# Computed substitution notes for a nanobody against a papain-family C1A peptidase domain

## The covered surface and the first reference

The surface covered by this binder is a patch of helix and loop in which one exposed tryptophan is flanked by arginines, with an acidic loop residue close by. It belongs to the target, a Peptidase C1A papain C-terminal domain-containing protein from a Verrucomicrobiota bacterium; the sequence used may be one domain of it. The binder is a nanobody of 116 residues. Every structure and binding effect described here is computed, and none has been measured in a laboratory.

Target sequence: MSPHVGEIDGDPMTQTQVHALGPILNQQKTQSCVGHGWTLFVTSAPQLTSPGPDPYRIYHEAQELDDIAGEEPIYFGTTVRAGAKAMLQDGWITGDYVWAEDARVLWKYVLTRGPVVLGSDWFEGMNRVDNNGFVALSGARVGGHCYLCYGVSASDRAFLCANSWGKTWGDGGIFLFRFDDVRTLFWRQQMVACSAVESG

Starting binder sequence: QVQLQESGGGLVQAGGSLRLSCAASGNSLEGLDTGWYRQAPGKEREFVAGILDDKLDYADSVKGRFTISRDNAKNTVYLQMNSLKPEDTAVYYCAALDEYISEWYWGQGTQVTVSS

This is the structural model for those sequences.
Amino acid sequence: MSPHVGEIDGDPMTQTQVHALGPILNQQKTQSCVGHGWTLFVTSAPQLTSPGPDPYRIYHEAQELDDIAGEEPIYFGTTVRAGAKAMLQDGWITGDYVWAEDARVLWKYVLTRGPVVLGSDWFEGMNRVDNNGFVALSGARVGGHCYLCYGVSASDRAFLCANSWGKTWGDGGIFLFRFDDVRTLFWRQQMVACSAVESG
Amino acid sequence: QVQLQESGGGLVQAGGSLRLSCAASGNSLEGLDTGWYRQAPGKEREFVAGILDDKLDYADSVKGRFTISRDNAKNTVYLQMNSLKPEDTAVYYCAALDEYISEWYWGQGTQVTVSS
């Protein structure tokens, strides 16, 4: 049992929680999704940091901290772990960062604690939402991406996620991600999920 | 608790076939997610095939060549590996996940070596 998941009465999959989001961001044509994901993490509830960090500065600091040799212009992108390290180093988060290892732990954490920064492979079917706001885990892999899970919806059996492609993308900048699709990504080892606990 | 024991590995010529078995004891595999992973020397462990709520999933590198199945009566998961290639050489691990308690179970691994 994870020490970072709160007490839950009954089946957590029948319960809904939505944490208030900070302002939706737009990374434009850059590879800085990790910086944007972590920025939205701290500007969202419960932390509600205002103003948040510069997401581009966090991205570049994360590149210096990751296990991958190089940084721009030689190497593009970074990891969710390196983003967490940059946030901690600069004092934007003050506790330990923690990991959800599967979709049910992720659900329980979001239900009882707070938002979670997700990093995953990204597929063609995830480039747009359907009429109900869902992305689809379908089509070819187009790369990796980082975004914020800020809620869980029992009625949709889905995670509520915020992208960093501006408010005109998706459903006002957000999308629903089916529980079963997230579960599949964890099994494929194509998803990581990281959050930060408050100090004291 | 579930204990997993793999068998069926060995040396095989390229183009050949092997069938891996993963026998479970201590508790039933019913209701658990189950699958196979592999690790080549000096590389990260990677997903091969899984059964998630009776839906089958495969890594792109093995689609059409490998088939996963489960026999609940025998409490055993199988991996049928056809058209084997040298790049399939690895230690193959059986895994199960009890998602309700977030408990992963792993076998000891079985070596598969594909000679060219």

Residues are numbered sequentially along each chain as shown, so nanobody numbers may differ from those of antibody schemes.

In the starting model, target W187 is the center of the contact. Binder D33 (CDR1), Y37 and F47 (framework), L52 (CDR2) and W104 (CDR3) all lie against it. Charge surrounds this center. Binder D33, D53 and E99 form salt bridges with target R183, and binder D57 forms one with target R188. In CDR3, binder S102 hydrogen-bonds to target D102, while E99 reaches target R104 but also sits near the like charge of D102. The starting binder is the first reference. Each mutant is compared with the reference of the moment, and replaces it only if it is predicted to bind better.

## D57F + S102R

The first mutant changes two loops. D57, in CDR2, forms the salt bridge with target R188, and S102, in CDR3, hydrogen-bonds to target D102. D57F replaces an acid with an aromatic ring; S102R replaces a small polar residue with a long, positively charged one.

The model says D57F + S102R weakens the interface with the target, by a plain margin, and the reference stays as it was. Neither new side chain is placed reliably, so no replacement contacts can be described. One possible reason is that arginine is too large for the place serine occupies, but the pair does not show which change does the harm.

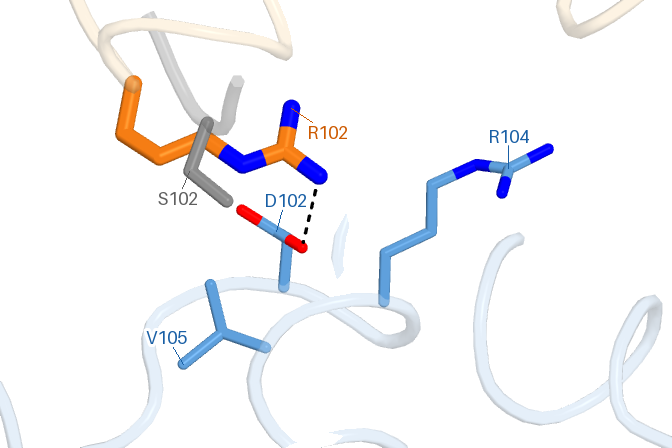
Close-up of S102R, with the old side chain in gray, the new one in orange and target residues D102, R104 and V105 in blue. Throughout, dashed lines are the polar contacts of just the one model drawn; only those that persist from model to model count as bonds in the text.

## D57L + Y100S

This mutant returns to position 57 and pairs it with a CDR3 change. In the reference, D57 holds its salt bridge with target R188, and Y100 makes a hydrogen bond through its backbone to target K108. D57L brings in a nonpolar side chain, and Y100S trades a large aromatic residue for a small polar one.

Taken together, D57L + Y100S appears to favor binding, with a large predicted gain, and both changes are carried into the reference. L57 now rests against target T184, and the backbone of S100 hydrogen-bonds to target R104. The backbones of binder R45 and F47 gain hydrogen bonds to target Q189. E99 moves away from target D102 and touches F179, giving up its salt bridge with R183. Leucine may suit this spot by adding nonpolar contact, though the gain cannot be divided between the two changes.

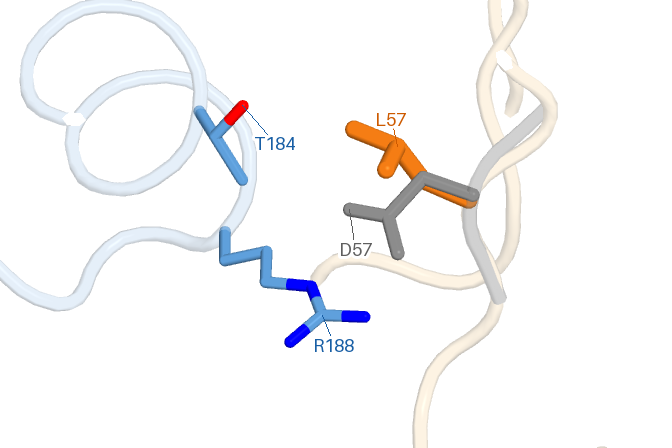
Close-up of D57L, with target residues T184 and R188.

## D33Y

D33 sits in CDR1, where it pairs with the positive charge of target R183 and also touches W187. Changing it to tyrosine removes the negative charge and supplies an aromatic ring with a hydroxyl group.

Consider D33Y: relative to the reference, the predicted affinity of the binder for the target is raised, by a plain margin. Y33 joins the reference. Its side chain hydrogen-bonds to the backbone of target W187 and packs against the same residue. The binder also shifts in the model: K55 and L57 come into contact with W187, while Y37 and F47 leave it, R45 loses its hydrogen bond to Q189, and E99 is again near the like charge of D102. A likely reason is that tyrosine offers W187 both aromatic surface and a polar group, which together outweigh the lost salt bridge.

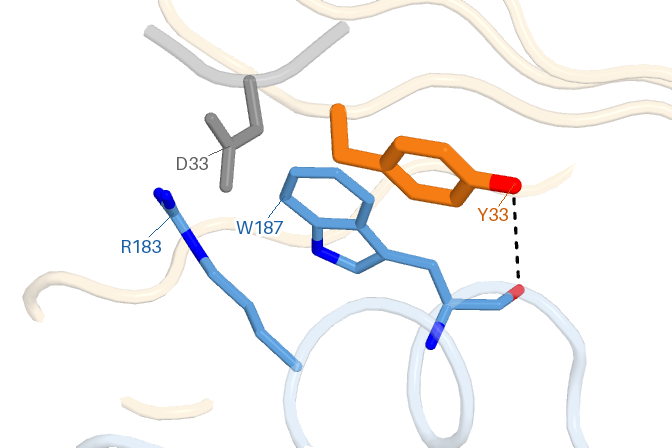
Close-up of D33Y, with target residues R183 and W187.

## W104R

W104 lies in CDR3. Its side chain hydrogen-bonds to the backbone of target E101 and packs on W187. The change to arginine keeps a long side chain but exchanges an aromatic surface for a positive charge.

Applied to the reference, W104R disfavors binding in the model, and by a large margin, so W104 is retained. The position of R104 on the binder is not resolved with any confidence. The loss probably reflects the missing aromatic surface opposite W187, in a region where the target already carries several arginines.

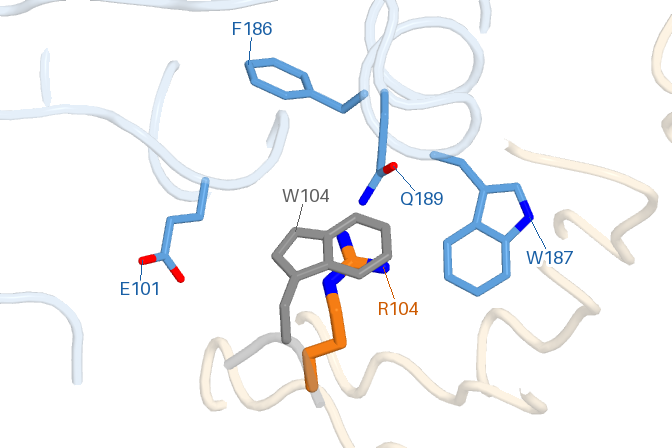
Close-up of W104R, with target residues E101, F186, W187 and Q189.

## Y33V + S102R

Here a CDR1 change is joined to a CDR3 change. Y33 hydrogen-bonds to the backbone of target W187 and packs on its side chain. S102 hydrogen-bonds to target D102 and now also touches V105. Valine is smaller than tyrosine and has no polar group; arginine is larger than serine and charged.

The computed verdict on Y33V + S102R is strongly reduced binding, and the reference does not change. The model gives no dependable position for either V33 or R102. Valine cannot make the side-chain hydrogen bond of Y33, which may account for part of the loss, but the shares of the two changes remain unknown.

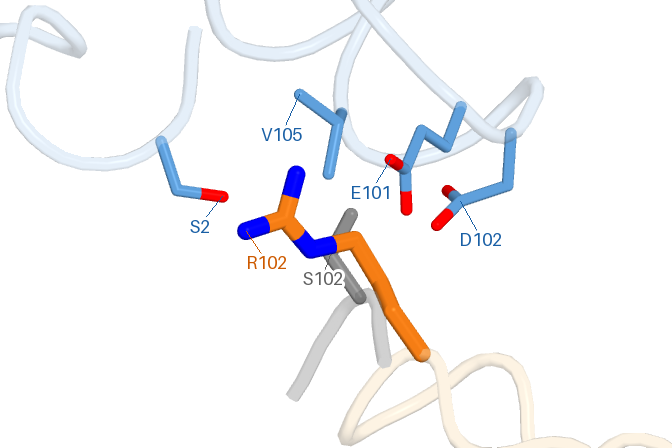
Close-up of S102R, with target residues S2, E101, D102 and V105.

## S102N

This mutant changes S102 alone. The serine hydrogen-bonds to target D102 and touches V105. Asparagine is also polar and uncharged, but larger.

In silico, S102N should lower affinity for the target, and the predicted drop is large; serine stays in the reference. N102 still touches V105 but no longer hydrogen-bonds to D102, and nearby E99 loses a hydrogen bond to W187. The extra size of asparagine may be enough to disturb this part of CDR3, even though the side chain remains polar.

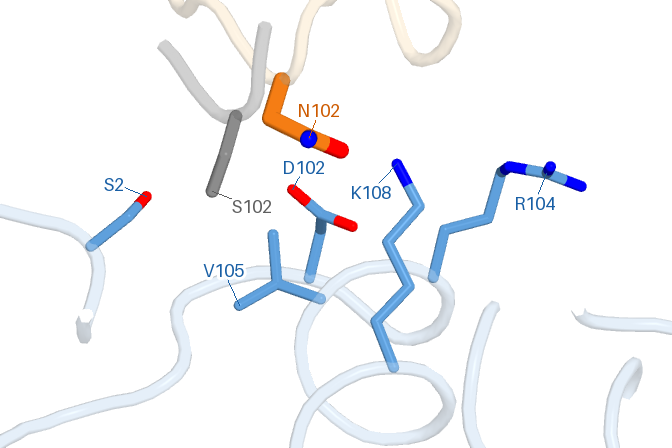
Close-up of S102N, with target residues S2, D102, R104, V105 and K108.

## E103V

E103 is a CDR3 residue between S102 and W104, and it has no steady contact with the target. The change to valine removes a negative charge and leaves a compact nonpolar side chain.

The model says E103V strengthens the interface with the target, by a plain margin, and V103 enters the reference. Yet V103 makes no steady target contact either. The contacts therefore do not explain the gain; an indirect effect on the loop is possible, but nothing in the model's contacts demonstrates it.

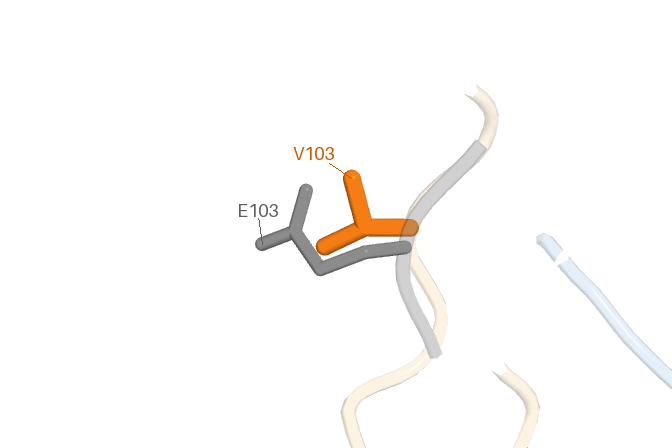
Close-up of E103V, where no target residue is close enough to be drawn.

## Y33M

Y33 still hydrogen-bonds to the backbone of target W187 and packs on its side chain. Methionine is a sizeable, flexible nonpolar residue without a ring or hydroxyl.

Taken on its own, Y33M appears to disfavor binding, with a large predicted loss, and Y33 remains. M33 has no trustworthy placement in the model. Since methionine is not a small residue, bulk alone is probably not what this position needs; the ring and the hydroxyl of tyrosine seem to matter.

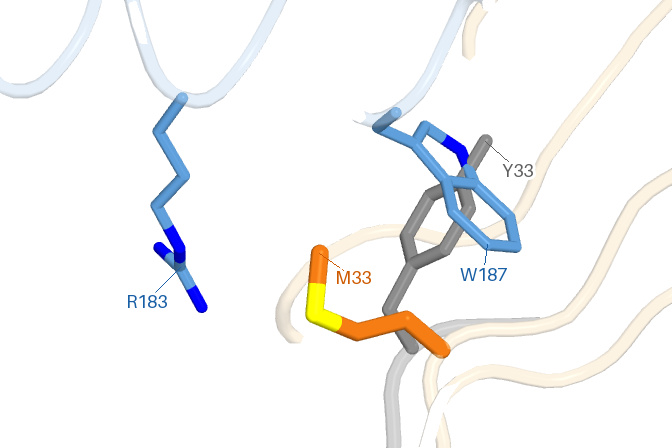
Close-up of Y33M, with target residues R183 and W187.

## Y33D + L52T

This mutant puts aspartate back at position 33, now in a changed background, and also alters CDR2. Y33 has its hydrogen bond and packing at target W187, and L52 packs on the same tryptophan. L52T replaces a nonpolar side chain with a smaller, more polar one.

Consider Y33D + L52T: relative to the reference, the predicted affinity of the binder is lowered, and the fall is large. Both positions keep their reference residues. No reliable contacts can be assigned to D33 or T52. The mutant gives up aromatic surface at one position and nonpolar surface at the other, a plausible cause for the loss, but the two effects are not separated.

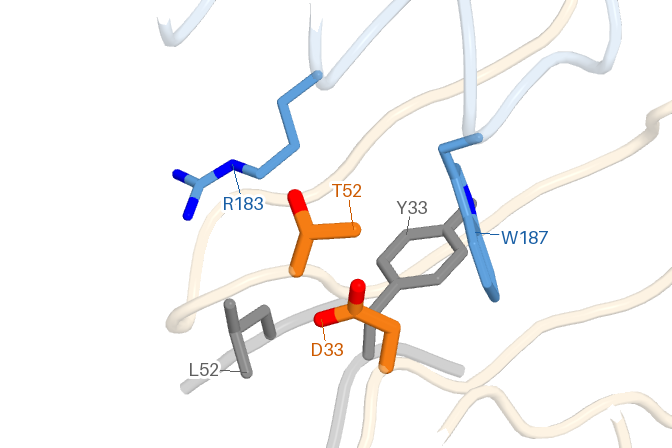
Close-up of Y33D + L52T, with target residues R183 and W187.

## L97K

L97 is at the start of CDR3, where it packs against target D102. Lysine gives this position a positive charge facing an acidic residue.

Applied to the reference, L97K disfavors binding in the model, by a plain margin, and L97 is kept. K97 does form a salt bridge with D102, and its side chain hydrogen-bonds to the backbone of E101. Elsewhere, however, Y33 loses its hydrogen bond to the backbone of W187, W104 loses its hydrogen bond to the backbone of E101, and S102 no longer touches V105. L57 gains contact with T184, and E99 with W187. The new charge pairing probably does not repay what the neighboring residues lose.

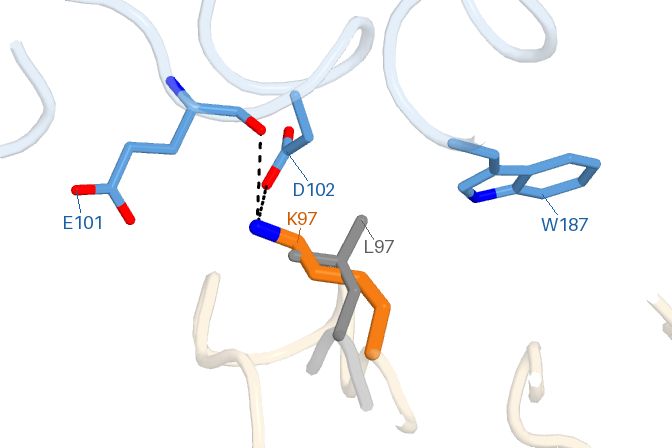
Close-up of L97K, with target residues E101, D102 and W187.

## L57Y

L57, in CDR2, packs on target W187. Tyrosine offers a larger, aromatic side chain with a hydroxyl group at the same place.

The computed verdict on L57Y is reduced binding, by a large margin, and leucine stays. Y57 still packs on W187, but K55 loses its contact there and Y33 loses its hydrogen bond to that residue's backbone. The larger side chain may crowd its neighbors around the tryptophan.

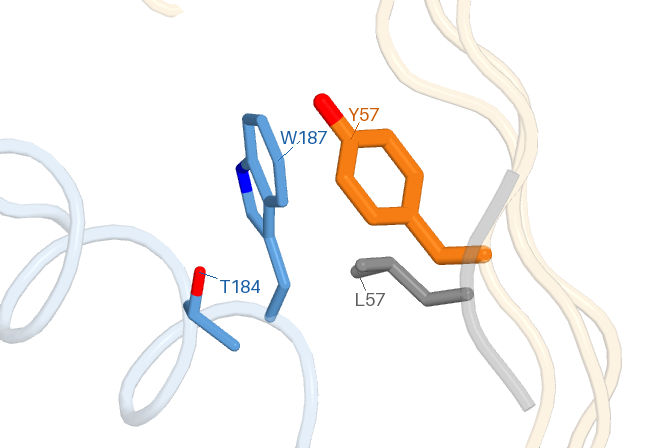
Close-up of L57Y, with target residues T184 and W187.

## Y33T

Y33 again supplies a side-chain hydrogen bond to the backbone of target W187 as well as packing on the tryptophan. Threonine keeps a hydroxyl group but is much shorter and has no ring.

In silico, Y33T should lower affinity for the target, with a large predicted loss, and the reference is unchanged. The model leaves T33 without a firm position. A hydroxyl alone is apparently not enough; without the size and ring of tyrosine, the contact with W187 is probably poorly replaced.

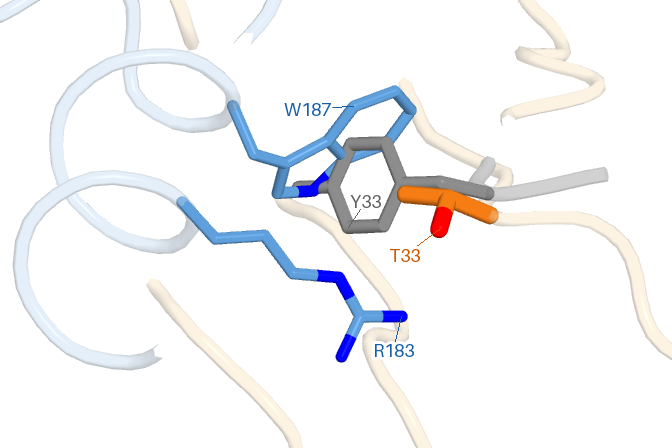
Close-up of Y33T, with target residues R183 and W187.

## S102N with V103 in the reference

The same serine-to-asparagine change is now made beside V103 rather than E103. S102 still hydrogen-bonds to target D102 and touches V105.

The model says S102N weakens the interface with the target, again by a large margin, and S102 is retained. N102 keeps its contact with V105 but lacks the hydrogen bond to D102. Y33 loses its hydrogen bond to the backbone of W187, W104 no longer packs on W187, and E99 leaves D102 while its backbone gains a hydrogen bond to R104. As before, asparagine is probably too large to stand in for serine here.

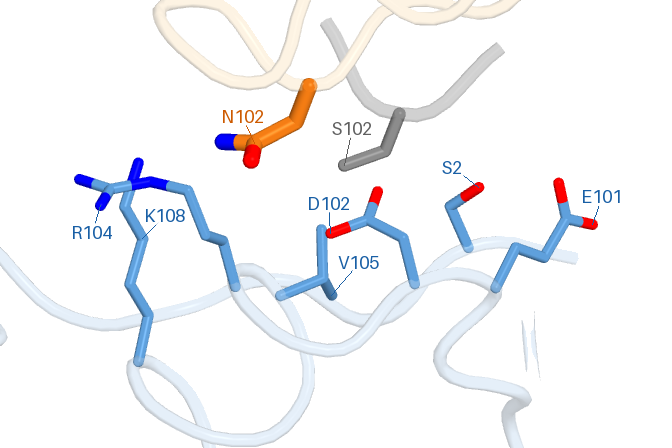
Close-up of S102N, with target residues S2, E101, D102, R104, V105 and K108.

## Y33P

At position 33, tyrosine's hydrogen bond and packing at target W187 are once more what is being replaced. Proline is compact and nonpolar, and it restricts the backbone.

Taken on its own, Y33P appears to disfavor binding, and the predicted loss is large; Y33 stays. P33 cannot be placed with confidence. Proline has neither the aromatic ring nor the hydroxyl, which likely contributes to the result.

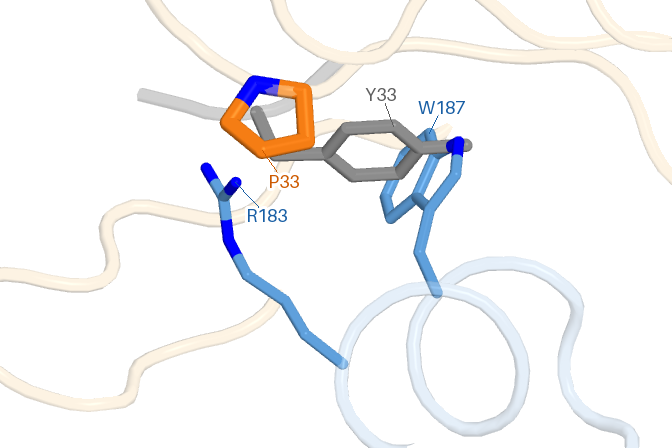
Close-up of Y33P, with target residues R183 and W187.

## E99D

E99, in CDR3, has several partners in the reference. It forms a salt bridge with target R183, hydrogen-bonds to W187 and packs on D102 and R104, despite the like charge of D102. Aspartate keeps the negative charge on a shorter side chain.

Consider E99D: relative to the reference, predicted affinity for the target is lowered, by a large margin, so glutamate remains. D99 forms a salt bridge with R104 instead of R183 and loses the hydrogen bond to W187. Y33 loses its hydrogen bond to the backbone of W187, W104 no longer packs on that residue, and binder K55 comes near the like charge of R183. The shorter acid probably cannot serve the same partners, although its charge is the same.

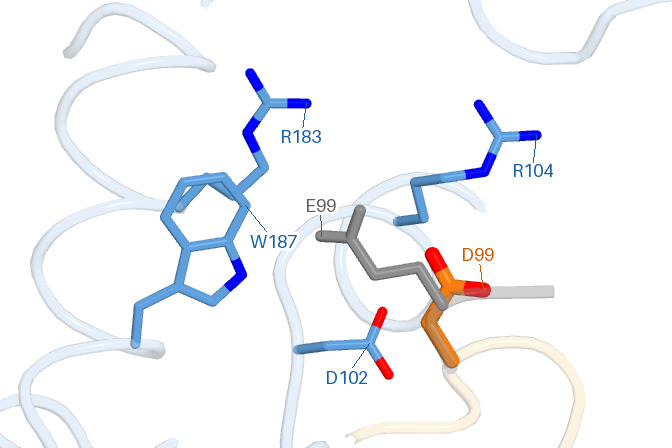
Close-up of E99D, with target residues D102, R104, R183 and W187.

## L97Y + W104R

Two CDR3 positions change here. L97 packs on target D102. W104 hydrogen-bonds through its side chain to the backbone of E101 and packs on E101, W187 and Q189. The mutant places an aromatic residue at 97 and a charged one at 104.

Applied to the reference, L97Y + W104R disfavors binding in the model, again by a large margin, and neither change is kept. Neither Y97 nor R104 has a dependable position. Loss of the tryptophan's aromatic surface is a likely contributor, while the effect of L97Y cannot be read from this pair.

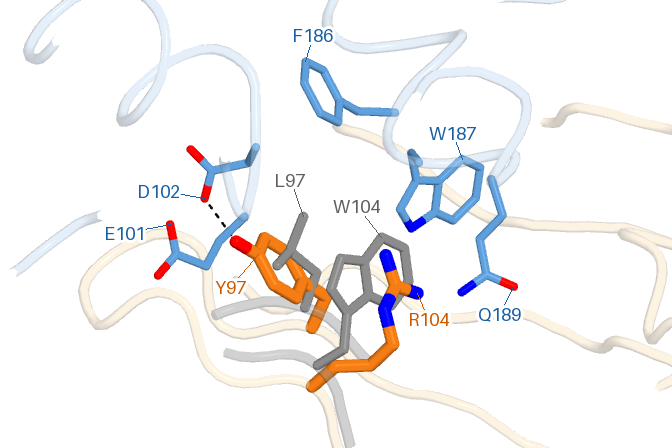
Close-up of L97Y + W104R, with target residues E101, D102, F186, W187 and Q189.

## The best predicted design

The best design overall is the last reference, which combines D33Y, D57L, Y100S and E103V. It is predicted to bind far better than the starting binder, and its modelled interface is confident.

Final binder sequence: QVQLQESGGGLVQAGGSLRLSCAASGNSLEGLYTGWYRQAPGKEREFVAGILDDKLLYADSVKGRFTISRDNAKNTVYLQMNSLKPEDTAVYYCAALDESISVWYWGQGTQVTVSS

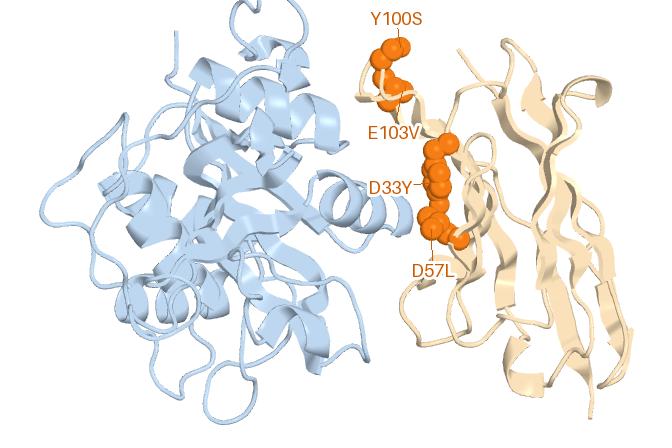
The whole final complex, with the target in pale blue, the binder in pale orange and the side chains that differ from the start as orange spheres.

## What this target wants from a binder

The predictions favor a binder that surrounds target W187 with aromatic and nonpolar side chains and places a few well-sized polar groups at the edge. Position 33 favors tyrosine. Valine, methionine, threonine, proline and aspartate all fare worse there, though valine and aspartate were tried only alongside other changes. Position 104 favors tryptophan, and arginine is best avoided.

In CDR2, position 57 favors leucine. Tyrosine is disfavored there, and phenylalanine did poorly in a pair that leaves its own effect open. L52 also packs on W187; its replacement by threonine failed only in company, so its importance is likely rather than shown.

At the acidic edge, position 102 favors small, polar serine: asparagine is disfavored in two backgrounds, and arginine failed in both pairs that contained it. Position 99 favors glutamate, since the shorter aspartate loses the salt bridge with target R183. Position 97 favors leucine over lysine, even though lysine gains a salt bridge with target D102; tyrosine there remains unresolved.

Two gains call for caution. Serine at 100 arrived together with L57, so its own value is unknown, and valine at 103 helps in the model without touching the target. The broader lesson is to protect the contacts around W187 first, and to distrust a new charge pair that costs them.